The starting design is an 81-residue minibinder that rests two helices and their connecting loop against its target, a thiol:disulfide interchange protein.

Target sequence: MKKWLMGFAGALMVAAGFAQAQNFEEGVHYEVVADEATSKPEIAEFFSFYCVHCYRFEPIAKEIKSEYPDAFKKAHVSFLGPRNMGETMTQAFVVAQKLNKEEEIAAAIFDYNFNKNSMLTSKQDIRNVFIVNGVSGDEFDKAMASFTVRAAASKMDRRASNLGVNATPTFIVNGKYKMLPQGFRDSDNFQEDFSDLAGYLLEK

Starting design: GKDSEKSKKIFQKLKTYILENVSYEGSQLFDEIYIFLYEEFPDISAEEVLEKLKEKFPEYEGNPEYKRFVRYFEKLIKEER

Backbone model:
Amino acid sequence: MKKWLMGFAGALMVAAGFAQAQNFEEGVHYEVVADEATSKPEIAEFFSFYCVHCYRFEPIAKEIKSEYPDAFKKAHVSFLGPRNMGETMTQAFVVAQKLNKEEEIAAAIFDYNFNKNSMLTSKQDIRNVFIVNGVSGDEFDKAMASFTVRAAASKMDRRASNLGVNATPTFIVNGKYKMLPQGFRDSDNFQEDFSDLAGYLLEK
Amino acid sequence: GKDSEKSKKIFQKLKTYILENVSYEGSQLFDEIYIFLYEEFPDISAEEVLEKLKEKFPEYEGNPEYKRFVRYFEKLIKEER
């Protein structure tokens, strides 16, 4: 009788193990890159459409956006790209944001660059992606020519530079906490743990 | 021709290798390699691309991920007929 009751206790301890909170450590899972947090909650992903890991991180970025839709923002960086396309691609990303087509256009650009074997190497290539996704060529051309788009793209690059972003993807929470994917190298569920870190840092 | 088709096959295999095998720590180097491969293929032979790759990234000769990539590339060239 007593030996079989010990089996029940073991099962309960396993179930309790699933409820354990994670410990996130500065220097392991995140680092502090600024003294002051942003005035509003923010989870910023600094990325490039020409970045292999940025493409591989898209499911994780979508999960974070799903959980924190008001805080999650993407910012394109211009320091990567064929034939000096980095800056043009950042401007195109700003256009997609202003037209409320950010997610649709981002998915298409990544698909061309990494699945369709047709990396976008000119403004015309990008224009064609916008057209296929329901943005007229004239609408794209006018937006790309605007000073407002160029100013916003330049500001996006300046912010990345000011935060010390020199690699992609880089996740910075509240303009203060840089997330460290390498701290999760041995994680059983990287996507869940990385997403939990974003939420933890958002509340700090 | 046949050489063009062989180069396209090698290029596709190298792209797949990078997408599937590169660690987070190697990602910056392999972003530059990915762009380099796209810019050079299909304009020149796979042998010429490999030689240009070694000339462009000499500081990475000691990097284990880079060395494995180069060996894989060399293997693909040998298997080309």

On the binder's first helix, I18 and L19 lie against target V52 and Y55. The loop reaches target H53, R56, A167 and P169. Along the second helix, D31, Y34, I35 and Y38 cover a largely nonpolar target surface that includes C51, V52, L80, F114 and M119.

All structures and mutation effects here come from computational prediction, not measurement. Each step mutates the working design, the best one so far.

## Step 1: S27L+Q28F

Q: What does S27L+Q28F do in the binder's loop?

A: It is predicted to be very harmful. Binder S27 sits against target H53, and Q28 hydrogen-bonds to the backbone of target N166. Phenylalanine's side chain cannot make that bond, and both replacements add bulk. The mutant cannot be placed reliably, so its contacts are unknown.

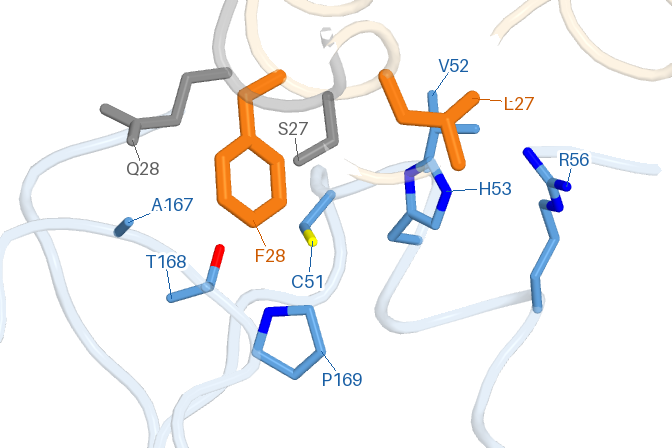
S27L+Q28F near target H53 and A167, with old side chains gray, new ones orange and target residues blue. These views use one predicted model apiece and draw its polar contacts as dashes; the text follows the consensus of the predictions, so the two can differ.

## Step 2: L19P+F30R

Q: How does L19P+F30R, one mutation in each helix, fare?

A: It comes out far behind in the prediction, with no dependable placement. Binder L19 leans on target Y55, while F30 has no consistent partner. Proline may distort the first helix, though the arginine could also contribute.

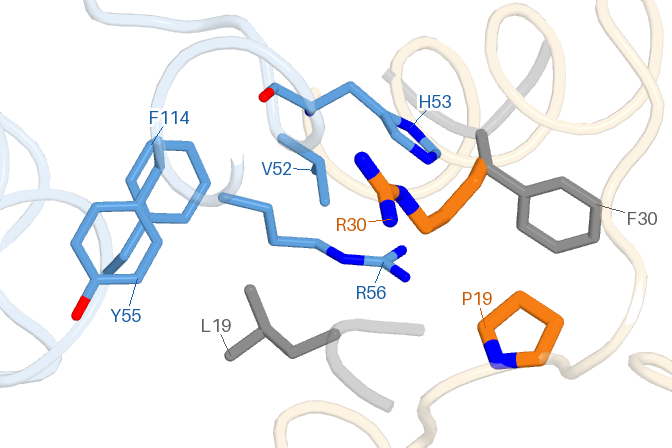
L19P+F30R beside target H53, Y55 and F114.

## Step 3: L19F+Q28Y+F30N+D31N

Q: What about L19F+Q28Y+F30N+D31N?

A: This set is expected to hurt badly. Binder D31 nestles against target C51 and L80 and hydrogen-bonds to the V52 backbone. Asparagine changes its charge and bonding options, while rings enlarge positions 19 and 28. With the mutant's position uncertain, no single cause stands out.

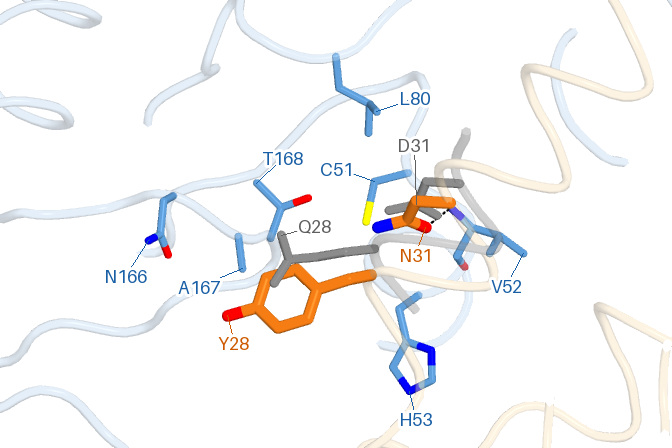
Q28Y+D31N with target C51, V52, L80 and N166.

## Step 4: K15E+E39H

Q: What happens when K15E+E39H changes a charge on each helix?

A: The pair is predicted to destabilize the complex greatly, leaving no clear arrangement. Binder K15 only grazes target N117, while E39 touches target P82 and hydrogen-bonds to the R83 backbone. These peripheral contacts do not readily explain so large an effect.

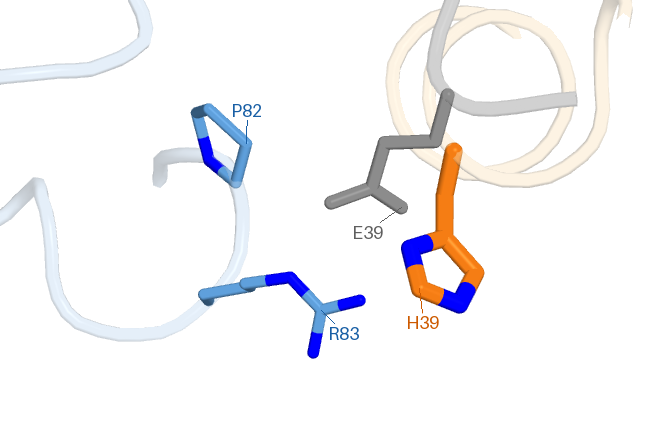
E39H next to target P82 and R83.

## Step 5: E25Q+D31E+I35T+E39N

Q: Does E25Q+D31E+I35T+E39N help or hurt?

A: It is expected to hurt severely, and its placement is unresolved. Binder I35 fits against target L80, G81, P82 and M119, a patch that probably suits a smaller, polar threonine less well. Lengthening D31 could also disturb its bond to target V52.

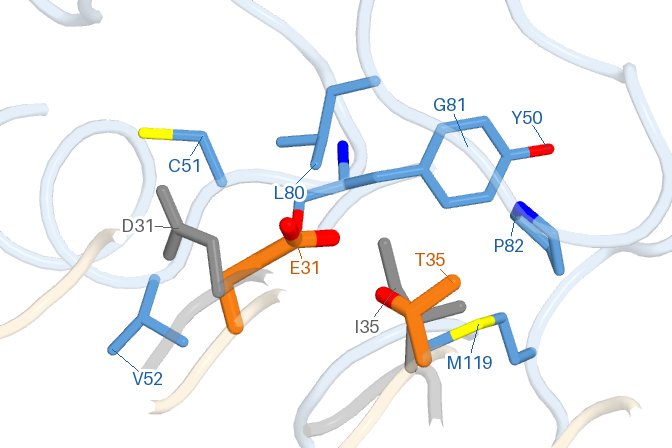
D31E+I35T among target C51, V52, L80 and M119.

## Step 6: L19A+I35V

Q: What comes of trimming two nonpolar side chains with L19A+I35V?

A: The change is predicted to be highly deleterious. No trustworthy complex emerges, but shorter side chains would plausibly loosen the fit at target Y55 and around target L80 and M119. Either loss could dominate.

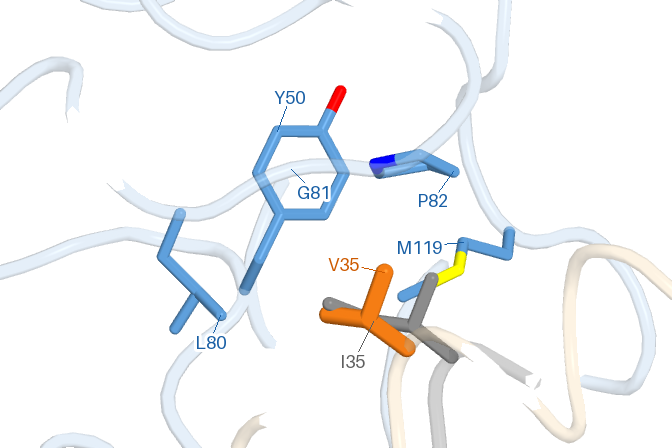
I35V facing target L80, G81, P82 and M119.

## Step 7: K15N+Y24V+D31F+Y34W

Q: Where does K15N+Y24V+D31F+Y34W land?

A: Far behind the working design, with no settled geometry in the prediction. Binder Y24 and Y34 hydrogen-bond to the target backbone at P169 and N113, respectively. Both lose their hydroxyls, and a ring at position 31 may crowd target C51.

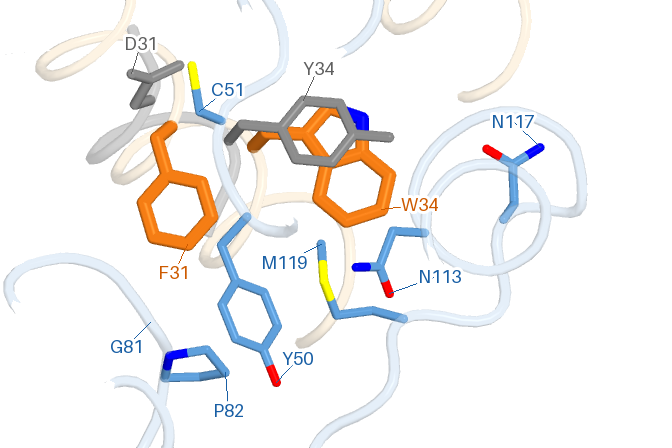
D31F+Y34W near target C51, N113 and M119.

## Step 8: Q12R+S23N+S27A+D31E

Q: And the mostly polar swaps of Q12R+S23N+S27A+D31E?

A: They are predicted to be very harmful. Before mutation, binder Q12 hydrogen-bonds to target N117, and both serines lie near target H53. The new contacts cannot be read reliably. D31E recurs from step 5, which makes its extra length a suspect without isolating it.

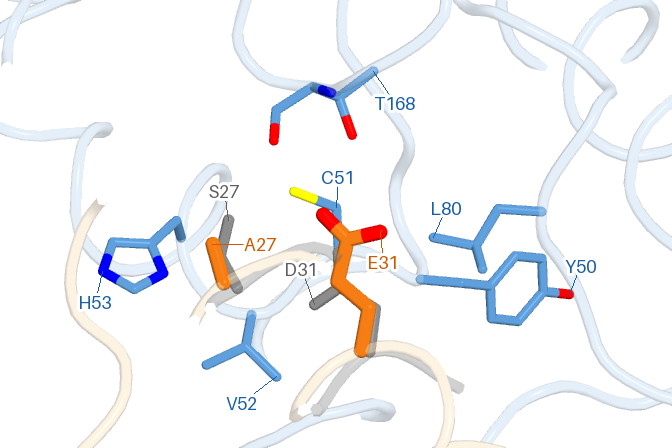
S27A+D31E beside target C51, V52 and H53.

## Step 9: Y24I+E39D

Q: How does Y24I+E39D affect the two ends of the interface?

A: It is predicted to destabilize the complex sharply, and the binder finds no definite position. Isoleucine lacks the ring and hydroxyl that Y24 presents to target P169 and P181. Aspartate may be too short to keep E39's bond to target R83.

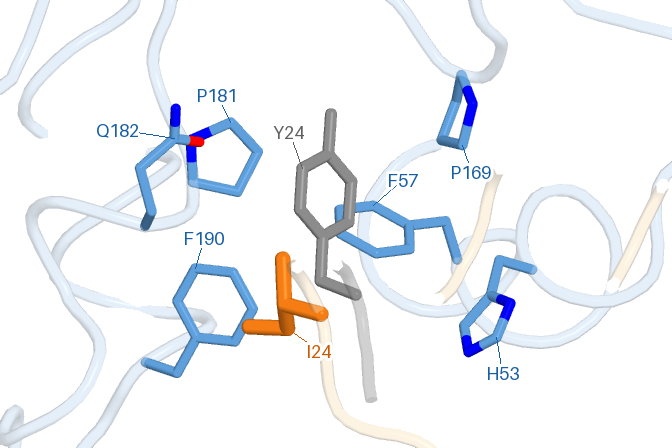
Y24I with target H53, P169 and P181.

## Step 10: F11Y+V22A+S23P+Q28I

Q: What does F11Y+V22A+S23P+Q28I, mostly in the loop, do?

A: It comes out far ahead in the prediction and becomes the working design. Binder I28 gives up glutamine's bond to target N166 and lies against L80 and A167, suitably nonpolar partners. A22 keeps a backbone hydrogen bond to target R56, P23 gains one to target H53, and Y11 brushes target N117.

Proline may also stiffen the loop in a useful shape, though no mutation can take sole credit. The gain comes despite binder Y24 and Y38 losing their bonds to the target backbone and S27 losing contact with target H53.

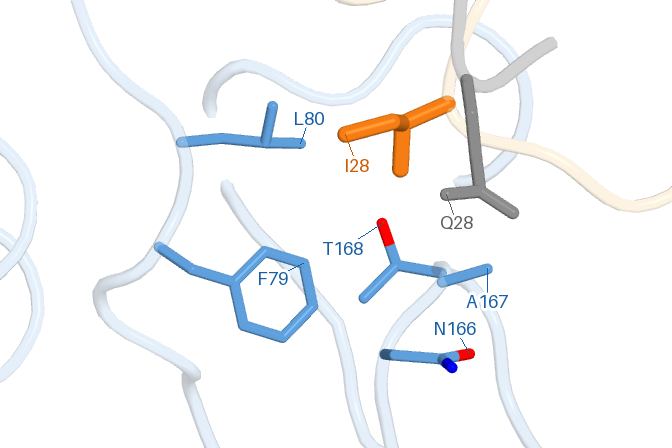
Q28I near target F79, L80, N166 and A167.

## Step 11: K15L+P23L

Q: What follows when K15L+P23L adds two leucines?

A: The pair is predicted to be strongly deleterious. Binder K15, which now hydrogen-bonds to target N117, gives way to a leucine that only skims it. L23 meets target R56 and F57, but the backbone bonds from position 23 to target H53 and from A22 to target R56 disappear. The added nonpolar contact apparently cannot replace these bonds.

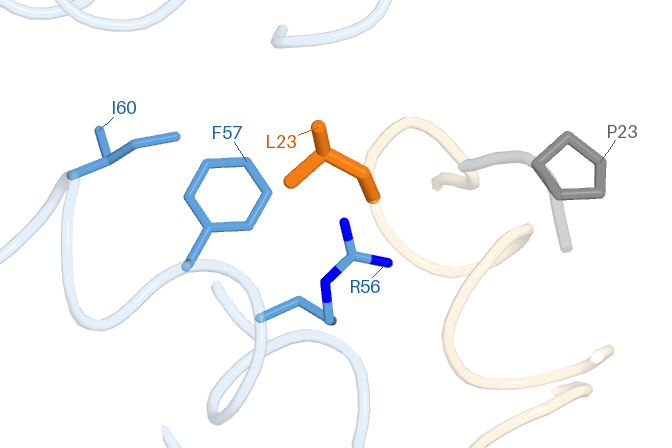
P23L alongside target R56, F57 and I60.

## Step 12: Q12E+D31S

Q: Q12E+D31S adds an acid to the first helix and removes one from the second. With what result?

A: It is predicted to be beneficial, and both mutations join the working design. Binder S31 keeps aspartate's contacts with target C51 and L80 and its bond to the V52 backbone. Serine may do the same job without the cost of burying a charge. E12 loses a faint contact with target N117 and I28 leaves target L80, and the two mutations' shares cannot be separated.

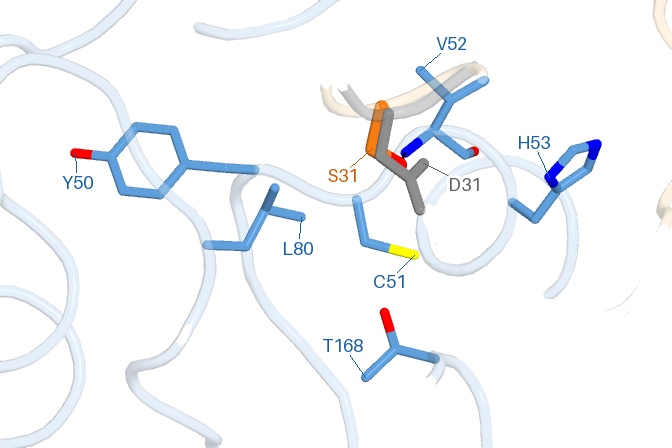
D31S beside target C51, V52 and L80.

## Step 13: Y24S+I28R+S31F+Y38N

Q: How does Y24S+I28R+S31F+Y38N compare?

A: It is expected to hurt greatly and yields no credible placement. The binder loses the rings that cover target H53, P181 and M119. Arginine brings charge to where I28 meets target F79 and A167, and phenylalanine probably overfills the space around S31.

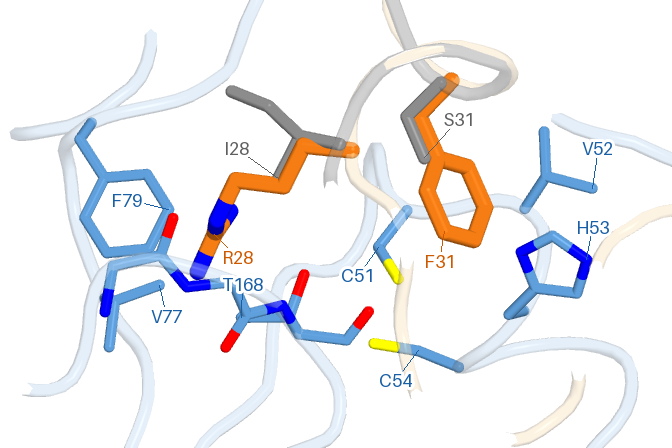
I28R+S31F among target C51, V52, F79 and A167.

## Step 14: Y11T+I18E

Q: What does Y11T+I18E do on the first helix?

A: It falls far behind in the prediction. Threonine loses the hydrogen bond that binder Y11 now makes to target N117. E18 still touches target V52 and adds bonds to H53 and R56, while binder E25 gains a salt bridge to target R185. However, binder L19, Y24 and Y34 lose interactions with target F114, H53 and N113, respectively. A charge against nonpolar V52 may shift the whole fit.

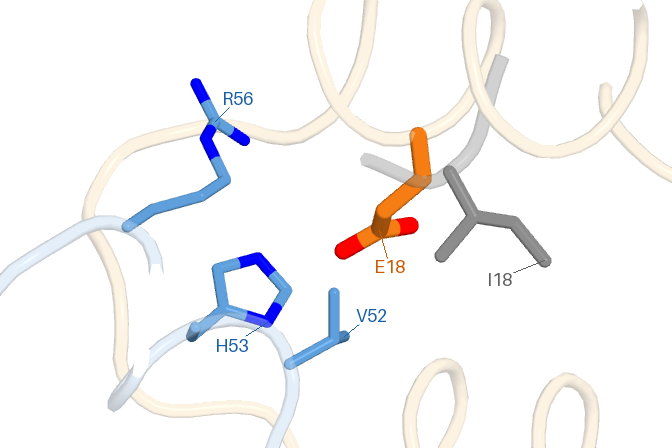
I18E with target V52, H53 and R56.

## Step 15: Y11F+L19A+E32M+I35Y

Q: What is the effect of Y11F+L19A+E32M+I35Y across both helices?

A: It is predicted to be very harmful, leaving the new contacts uncertain. F11 lacks the hydroxyl for bonding to target N117, and A19 has less reach toward target Y55 and F114. Tyrosine may be too large for I35's site, while E32 has only a glancing contact with target L80 to lose.

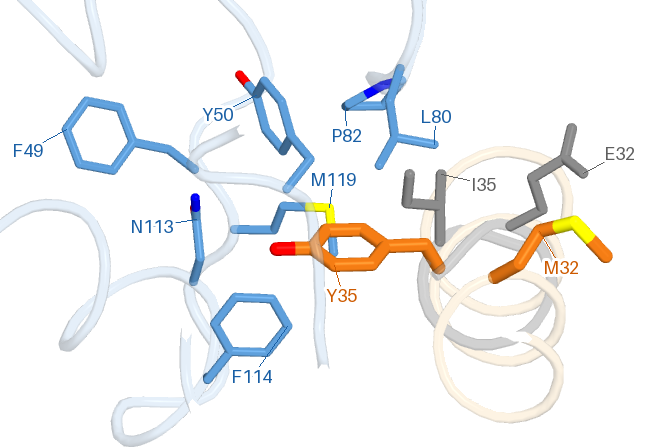
E32M+I35Y near target L80, P82 and M119.

## What the predictions favor

The best design comes from step 12. It carries F11Y+Q12E+V22A+S23P+Q28I+D31S and comes out far ahead of the start, with a confidently predicted interface.

Final design: GKDSEKSKKIYEKLKTYILENAPYEGSILFSEIYIFLYEEFPDISAEEVLEKLKEKFPEYEGNPEYKRFVRYFEKLIKEER

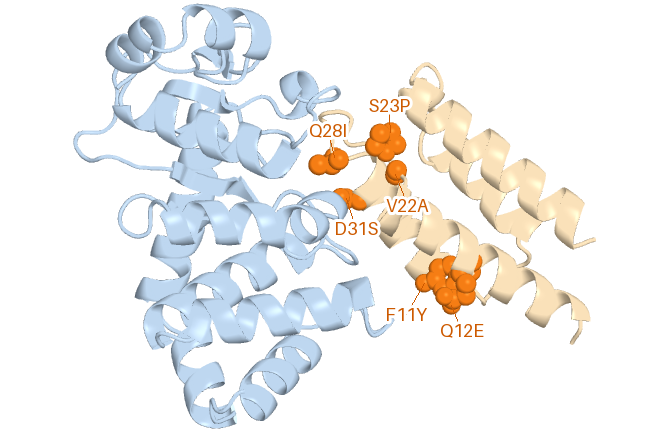
The final complex, with the target pale blue, the binder pale orange and side chains changed from the start as orange spheres.

Because every step combines mutations, preferences at single positions are inferences. The predictions favor a nonpolar core: binder I18 and L19 against target V52, Y55 and F114, and binder Y34, I35 and Y38 around target M119. In the loop, they favor aromatic Y24 against target H53 and P181, and aliphatic I28 against target F79 and A167.

Hydrogen bonds complete the fit. The favored pattern has a small, neutral, polar residue at binder position 31 bonding to the target V52 backbone, an A22–P23 loop whose backbone engages target H53 and R56, and binder Y11 and K15 reaching target N117.

The predictions argue against enlarging position 31, resizing L19 or I35, removing Y24's ring, or placing charge at positions 18 or 28. They also disfavor adding contacts at the expense of this existing fit.